Interface edits in a nanobody against Kluyveromyces KLLA0F10857p

The surface of KLLA0F10857p covered by the nanobody consisted mainly of strands, with an adjoining loop and part of a helix, and mixed hydrophobic side chains with basic ones. All structures and statements about binding here came from computation, and none from experiment.

Target sequence, possibly one domain of the protein: MSAKAAGKVENGVIKHTKESEADKRKNAGHSYRRKRGRRSKAEKSVPAEKATSLEITAKSSHNENAEKKFKLRNALKLQRKAEIDQLCHLAGSDIVMLRKGQYVTTYSLTFITTDQDQNQKKVKCVFNIPVDYPQSAIKLSKPKDCSSDDPLSRIVNNFNYKSKALLKDKQPLVIQLNYLVTNWNSLQSPEYINRDTVQKNLMSKLSD

Starting nanobody: EVQLVESGGGLVQAGGSLRLSCVASGITIDDNPLAWYRQPPGNERDWVATILDDWELYADSVKGRFTVSRDNAKNTLYLQMNSLEPEDTATYYCWDEKSKIWGQGTLVTVSS

The two are predicted to dock like this:
Amino acid sequence: MSAKAAGKVENGVIKHTKESEADKRKNAGHSYRRKRGRRSKAEKSVPAEKATSLEITAKSSHNENAEKKFKLRNALKLQRKAEIDQLCHLAGSDIVMLRKGQYVTTYSLTFITTDQDQNQKKVKCVFNIPVDYPQSAIKLSKPKDCSSDDPLSRIVNNFNYKSKALLKDKQPLVIQLNYLVTNWNSLQSPEYINRDTVQKNLMSKLSD
Amino acid sequence: EVQLVESGGGLVQAGGSLRLSCVASGITIDDNPLAWYRQPPGNERDWVATILDDWELYADSVKGRFTVSRDNAKNTLYLQMNSLEPEDTATYYCWDEKSKIWGQGTLVTVSS
């Protein structure tokens, strides 16, 4: 059923990559983490002082805030994992992890686009998912020595502008990358940001 | 059959340079993500660098000192290592992401 797998990112369908060998890369990335695992102490014993009623109330409120913060952080980590898993499932062999870094995880995505002459082209992009995603937006990377006049450089700049808005609108990764795929040609335009700004201002007026 | 064969390792003094090679056979490397990993003695493998087309990615510990490159005509991946430090001592492996194949490794020893 996947005779079209090589080209199926174009319309927002991204096939999942089989992961039996991903364990080797994760283990290598785990060694990468070990370089970061130093000196994590500094816990201090709790003094056995008696506290006033007000101090007891303040400590109880502080513990509740710390628990909320911890639960939120865990929920955001689970959301990140779920969105990446969904993306990898849909993209299949068209998505490949290139590194698992301290601050970002980097992937390549391959898909087919249609140019101005109606010819199909196989294109590739490299994008970074911050470790704190969804708090920070994903970003495309430029190739080495890519000039500012290159259409790919414009796509990178324009998508990196748009990805912040997509995140603010709470769009999941699959939708954000589907936007990249379906708007590949318009993202090449030097006028993309101006057109997007005008459209946002119009939509804001209509919803008021 | 897919094979990756690393070479170019050896003993070098701190501050020195080496160039590692990884010759691939049974595949073409043209559009494959290719990577270098290293395993320090008694430790796990660490990612060093990845090349895909014109994108180059580096671990923070080697940025500015190491350069990954490829020669598609020779089906060969390279790692140019400059300003070597004793902490760079490891067995260096190349990795092909599509085939999920490791090379056998080449030992680099950096002496102080």

Numbering was sequential along each chain and followed no antibody scheme. A script made each mutant by editing the reference, the best nanobody so far, which was initially the starting design.

Mutant 1 carried T50->Y, D53->S, D54->W and E56->D in CDR2, and predicted affinity fell sharply. In the reference, T50 and D54 hydrogen-bonded to the backbone of target L98 and K144, respectively, while D53 and E56 formed salt bridges with target K124 and K144. The mutant could not be placed reliably, so added bulk and lost charge pairing were only possible causes.

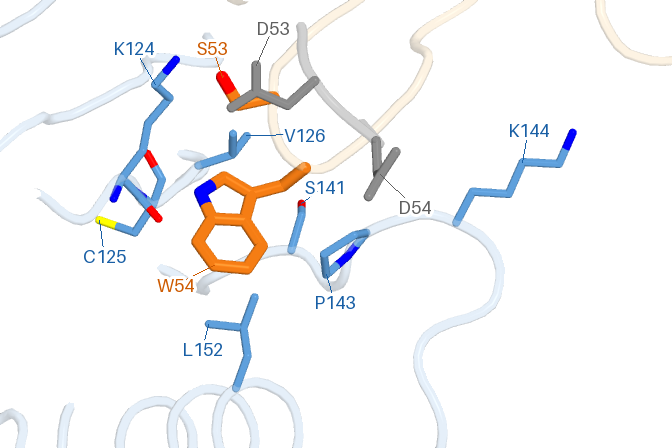
D54->W and D53->S on the reference pose near target K124, P143 and K144, with old side chains gray, new ones orange and target residues blue. Throughout, dashed lines are the polar contacts of just the one model drawn; a bond that most other predictions lack is treated as absent in the text.

Mutant 2, W55->F in CDR2, was predicted to be deleterious. The tryptophan had lain against target C125, V126, S141, P143 and L152 and hydrogen-bonded to the S141 backbone. In a shifted pose, phenylalanine reached only target V126, K142 and P143. Its smaller ring, lacking the indole NH, probably filled this site less well, and a new backbone hydrogen bond from binder D31 to target K124 did not compensate.

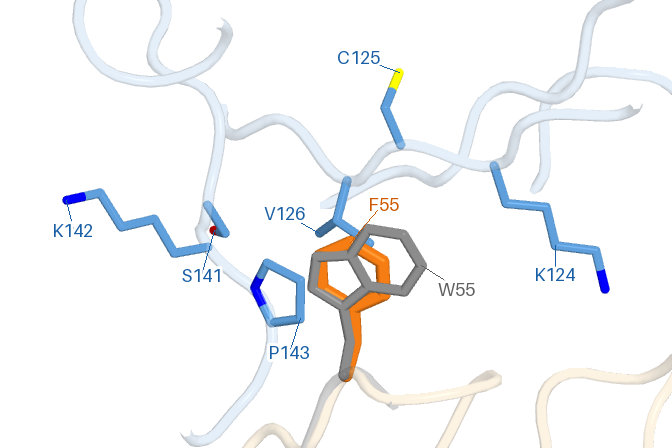
W55->F on the new pose, beside target V126, S141 and P143.

With D54->T and Y58->F in CDR2, the modelled interface of mutant 3 deteriorated. The pose moved, but position 54 kept its backbone hydrogen bond with target K144, and position 58 still only grazed target R99. These contacts did not explain the loss.

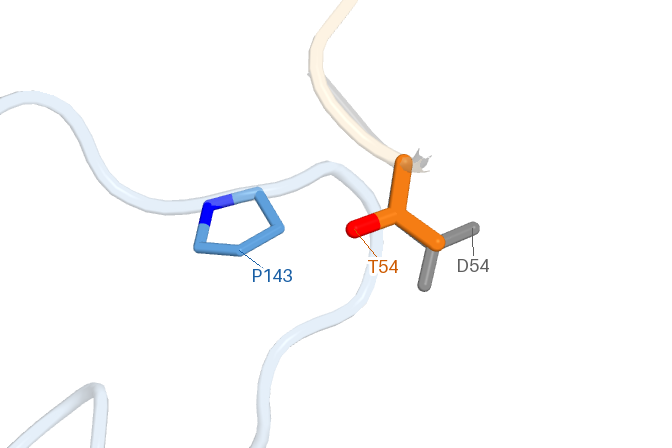
D54->T on the new pose, near target P143.

Mutant 4 combined I29->Y in CDR1 with L52->F, W55->F and L57->I in CDR2, and the predicted effect was strongly negative. Binder L52 had rested on target L98 and K124, and L57 on target L98 and T106, whereas I29 had no stable contact. No dependable pose emerged. Losing W55, already costly alone, probably contributed.

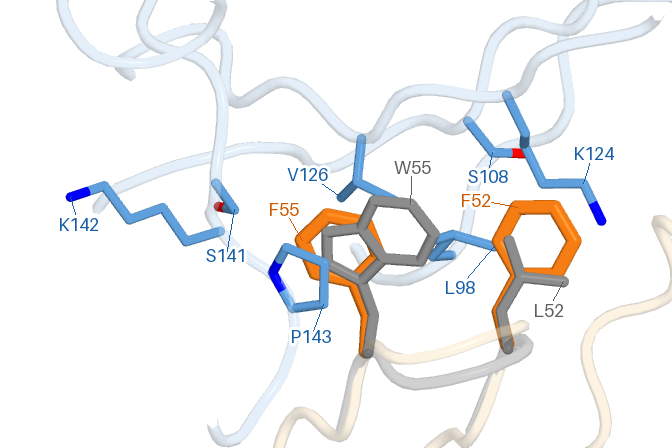
W55->F and L52->F on the reference pose, near target L98, K124, V126 and P143.

Mutant 5, P33->A in CDR1, was predicted to be neutral and was not retained. Proline had packed against target L98, which alanine only brushed in the shifted pose, suggesting that this contact mattered little.

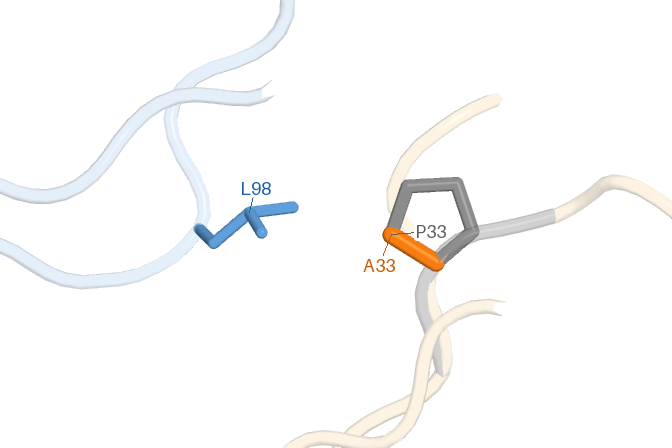
P33->A on the new pose, beside target L98.

Mutant 6 joined P33->A and L52->F to E97->N and S99->R in CDR3, and the modelled interface improved. F52 kept the contacts with target L98 and K124 and added S108 and V126, plausibly because its ring covered more of the strands. Binder N97 exchanged packing on target V96 for a hydrogen bond to the M97 backbone. Binder A33 made little contact, and binder R99 none that persisted. As the pose shifted, W55 gained target K142 and T50 lost its hydrogen bond to target L98. No single edit could be credited, and all four entered the reference.

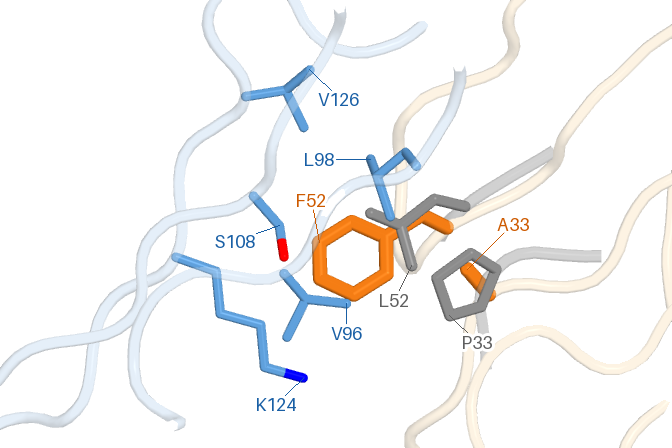
L52->F and P33->A with target L98, S108, K124 and V126.

In mutant 7, W55->F and E56->T were predicted to be strongly deleterious. The edits removed both the indole that bonded to target S141 and the carboxylate that paired with target K144. The model found no reliable arrangement, perhaps because two neighbouring holds on the same target loop were weakened together.

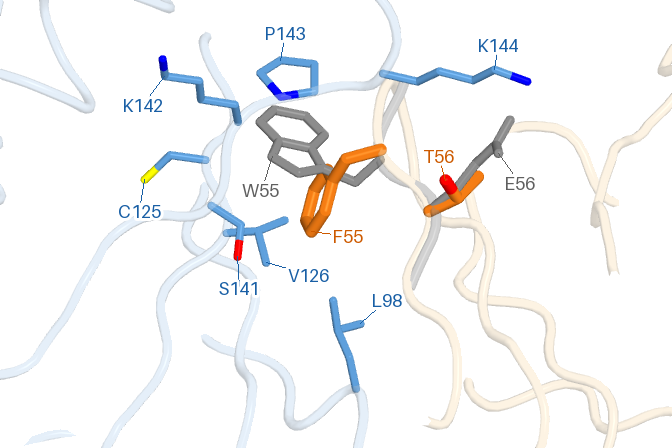
W55->F and E56->T on the reference pose, near target V126, S141 and K144.

Mutant 8 carried F52->P and E56->Y, and predicted affinity fell steeply. F52 had spanned target L98, S108, K124 and V126, and E56 had paired with target K144. The new pose was uncertain, but proline may have distorted CDR2, and tyrosine could not supply the negative charge.

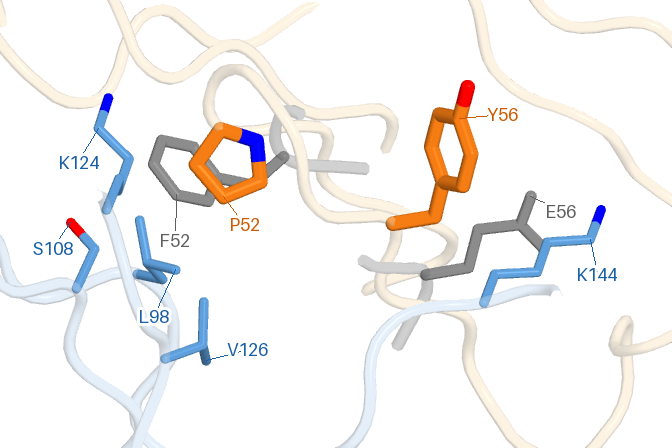
F52->P and E56->Y with target L98, S108, V126 and K144.

For mutant 9, D30->E in CDR1 and D53->G in CDR2, the predicted effect was positive. Position 30, previously without a stable contact, gained a backbone hydrogen bond to target K124, while G53 gave up the salt bridge to that lysine and scarcely met it. Binder K98 also settled against target S93 and V96. The shifted pose may have outweighed the lost charge pair. Both edits were carried forward.

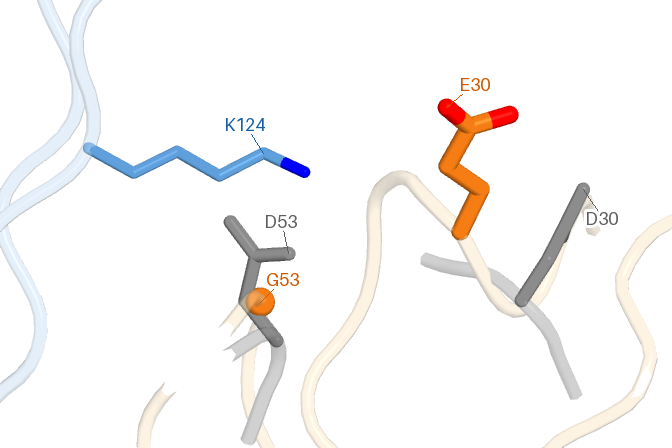
D53->G and D30->E around target K124.

With D31->L in CDR1 and K98->W in CDR3, the modelled interface of mutant 10 deteriorated markedly. D31 had lightly touched target K122 and K124, and leucine grazed only the latter. Binder W98 met target S93 and V96 as the lysine had, and D54 gained target P143. The contacts offered no clear explanation, although removing an acid near two lysines may have hurt.

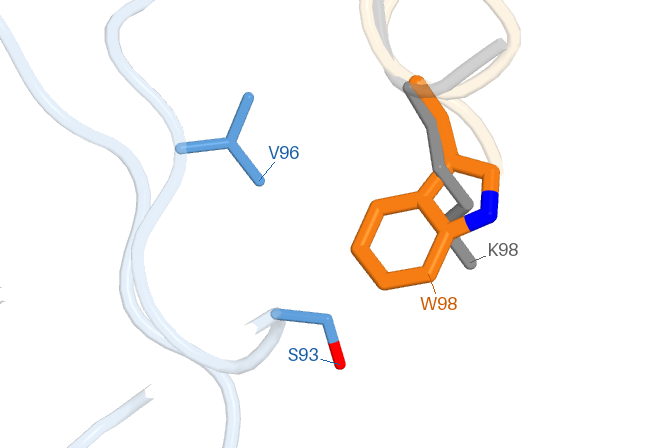
K98->W on the new pose, beside target S93 and V96.

Mutant 11, I29->V in CDR1, was predicted to be beneficial and became the reference. Neither side chain contacted the target consistently. The pose shifted, so the effect may have been indirect, through the shape of the loop.

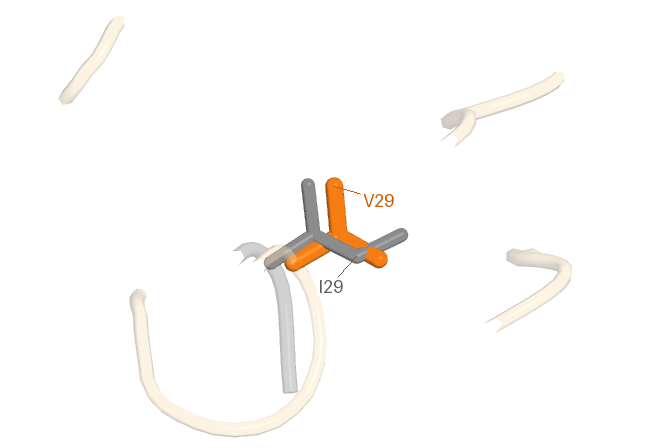
I29->V, with no target residue near enough to be drawn.

Mutant 12 carried E30->W, F52->W, E56->V and, in CDR3, W95->E, and the predicted effect was strongly negative. W52 still packed broadly on the strands, but W30 lost the hydrogen bond to target K124 and V56 lost the salt bridge to target K144. Position 95 had no lasting contact either way. Binder T50, L57 and N97 each lost an interaction with target L98, suggesting that the disturbance spread beyond the edited sites.

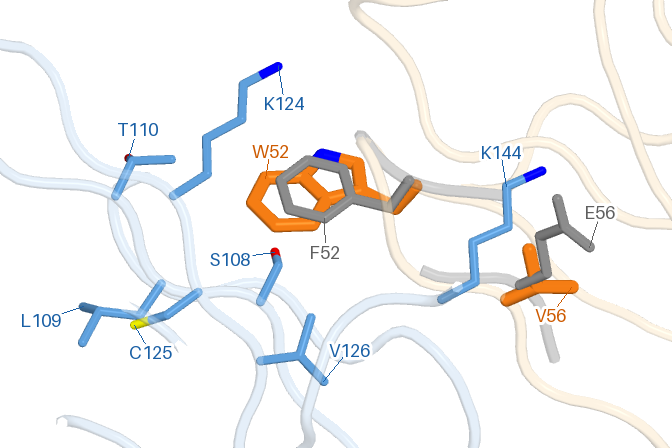
F52->W and E56->V with target S108, K124, V126 and K144.

In mutant 13, W95->L left predicted affinity about unchanged, and the reference was kept. Neither residue engaged the target steadily, which may explain the tolerance.

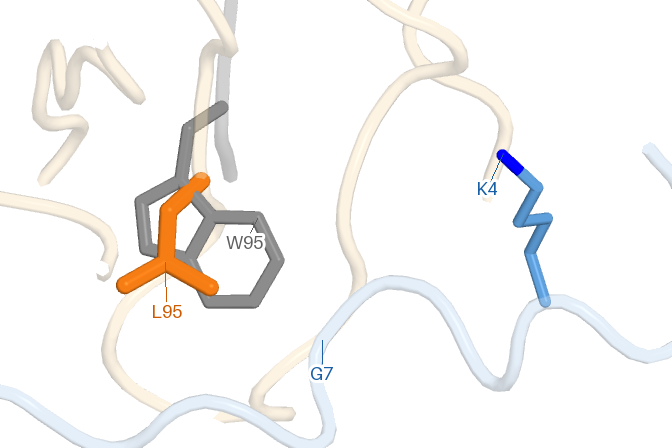
W95->L with target K4 and G7.

Mutant 14 combined E30->D, A33->L, E56->D and K98->G, and the modelled interface deteriorated greatly. D30 kept the bond to target K124, and L33 gained packing on target V96 and L98. However, D56 hardly reached target K144, probably because aspartate is a methylene shorter, and G98 lost target S93 and V96. Binder N97 lost its hydrogen bonds to target M97 and L98, and T50 its packing on L98. Target R99 gained a salt bridge with binder D60 but also lay near the like charge of binder K63.

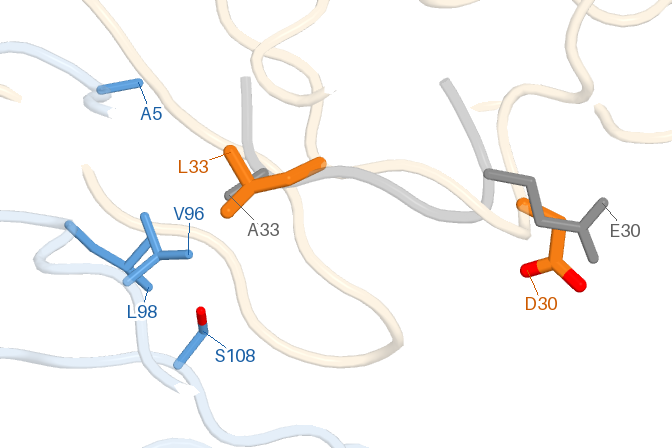
A33->L and E30->D with target V96, L98 and S108.

Mutant 15, D31->E, was predicted to be neutral and was not adopted. In this reference D31 formed a salt bridge with target K122, and glutamate preserved it, suggesting that either length of acid suited the site.

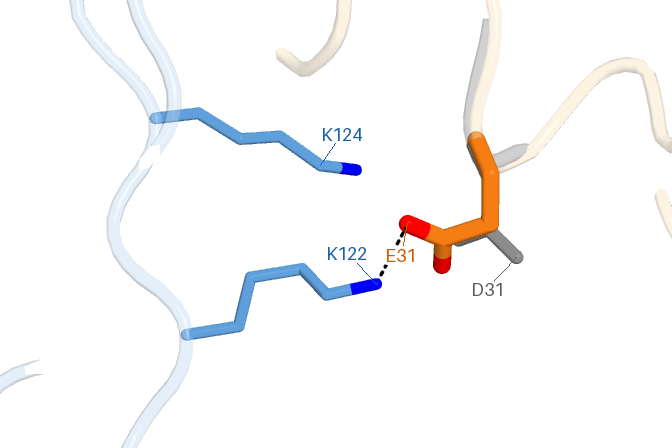
D31->E beside target K122 and K124.

With W55->L and N97->V, the predicted affinity of mutant 16 fell sharply. W55 had contacted target strand, loop and helix residues, and N97 had bonded to the backbone of target M97 and L98. No trustworthy pose was obtained, but neither aliphatic side chain could replace the original hydrogen bonding.

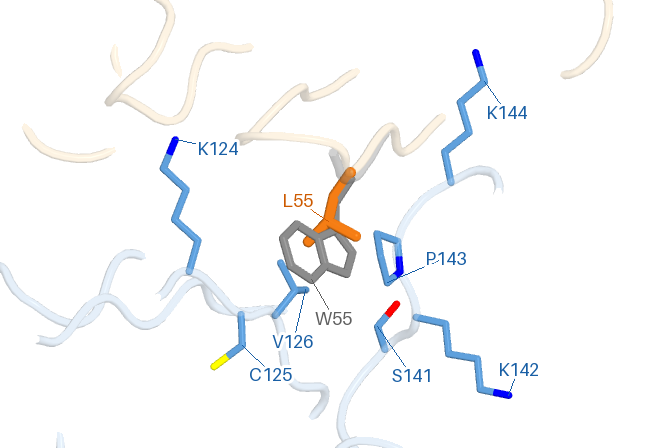
W55->L on the reference pose, near target C125, V126, S141 and P143.

Mutant 17, with T50->R, D54->S and L57->Y in CDR2 and K100->R in CDR3, was predicted to be highly deleterious. T50 and L57 had both rested on target L98, D54 had bonded to the backbone of target K144, and K100 had no stable contact. The mutant's placement was unresolved, though larger side chains at 50 and 57 may have crowded the strands.

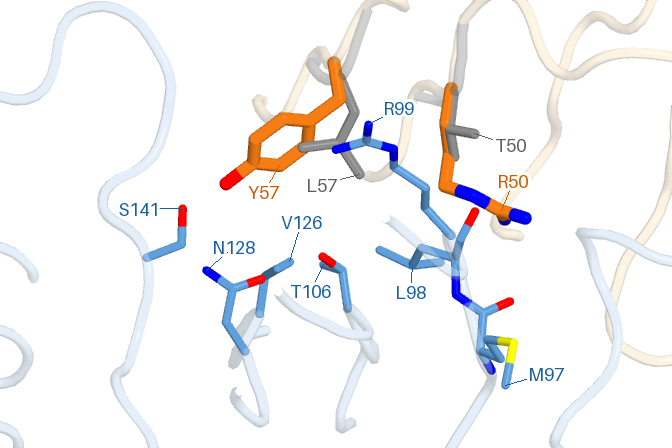
L57->Y and T50->R on the reference pose, near target L98, R99 and T106.

The best design overall was mutant 11, whose modelled interface was confidently placed and far better than the starting one. It carried I29->V, D30->E, P33->A, L52->F, D53->G, E97->N and S99->R.

Its sequence: EVQLVESGGGLVQAGGSLRLSCVASGITVEDNALAWYRQPPGNERDWVATIFGDWELYADSVKGRFTVSRDNAKNTLYLQMNSLEPEDTATYYCWDNKRKIWGQGTLVTVSS

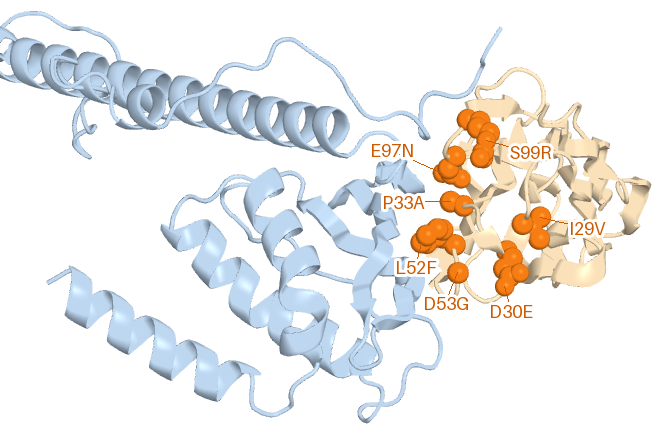
The whole final complex, with the target pale blue, the binder pale orange and the side chains that differ from the start as orange spheres.

Overall, the predictions favored an interface built on CDR2. The clearest preference was for tryptophan at binder position 55, lying among target V126, P143 and L152 and bonding to the S141 backbone. They also favored glutamate at 56 to reach target K144, phenylalanine at 52 over the strands, and asparagine at 97 against the backbone of target M97 and L98, although these positions were only edited in combinations. Compact T50 and L57 covered target L98, and the backbone at 30 and 54 bonded to target K124 and K144. Around them, an acid at 31 paired with target K122, framework W47 lay on target R99, and binder K98 on target S93 and V96. Valine was preferred to isoleucine at 29 without steady contact. The predictions argued against shrinking W55 and, less directly, against shortening or neutralizing E56, proline at 52, and bulky residues at 50 and 57.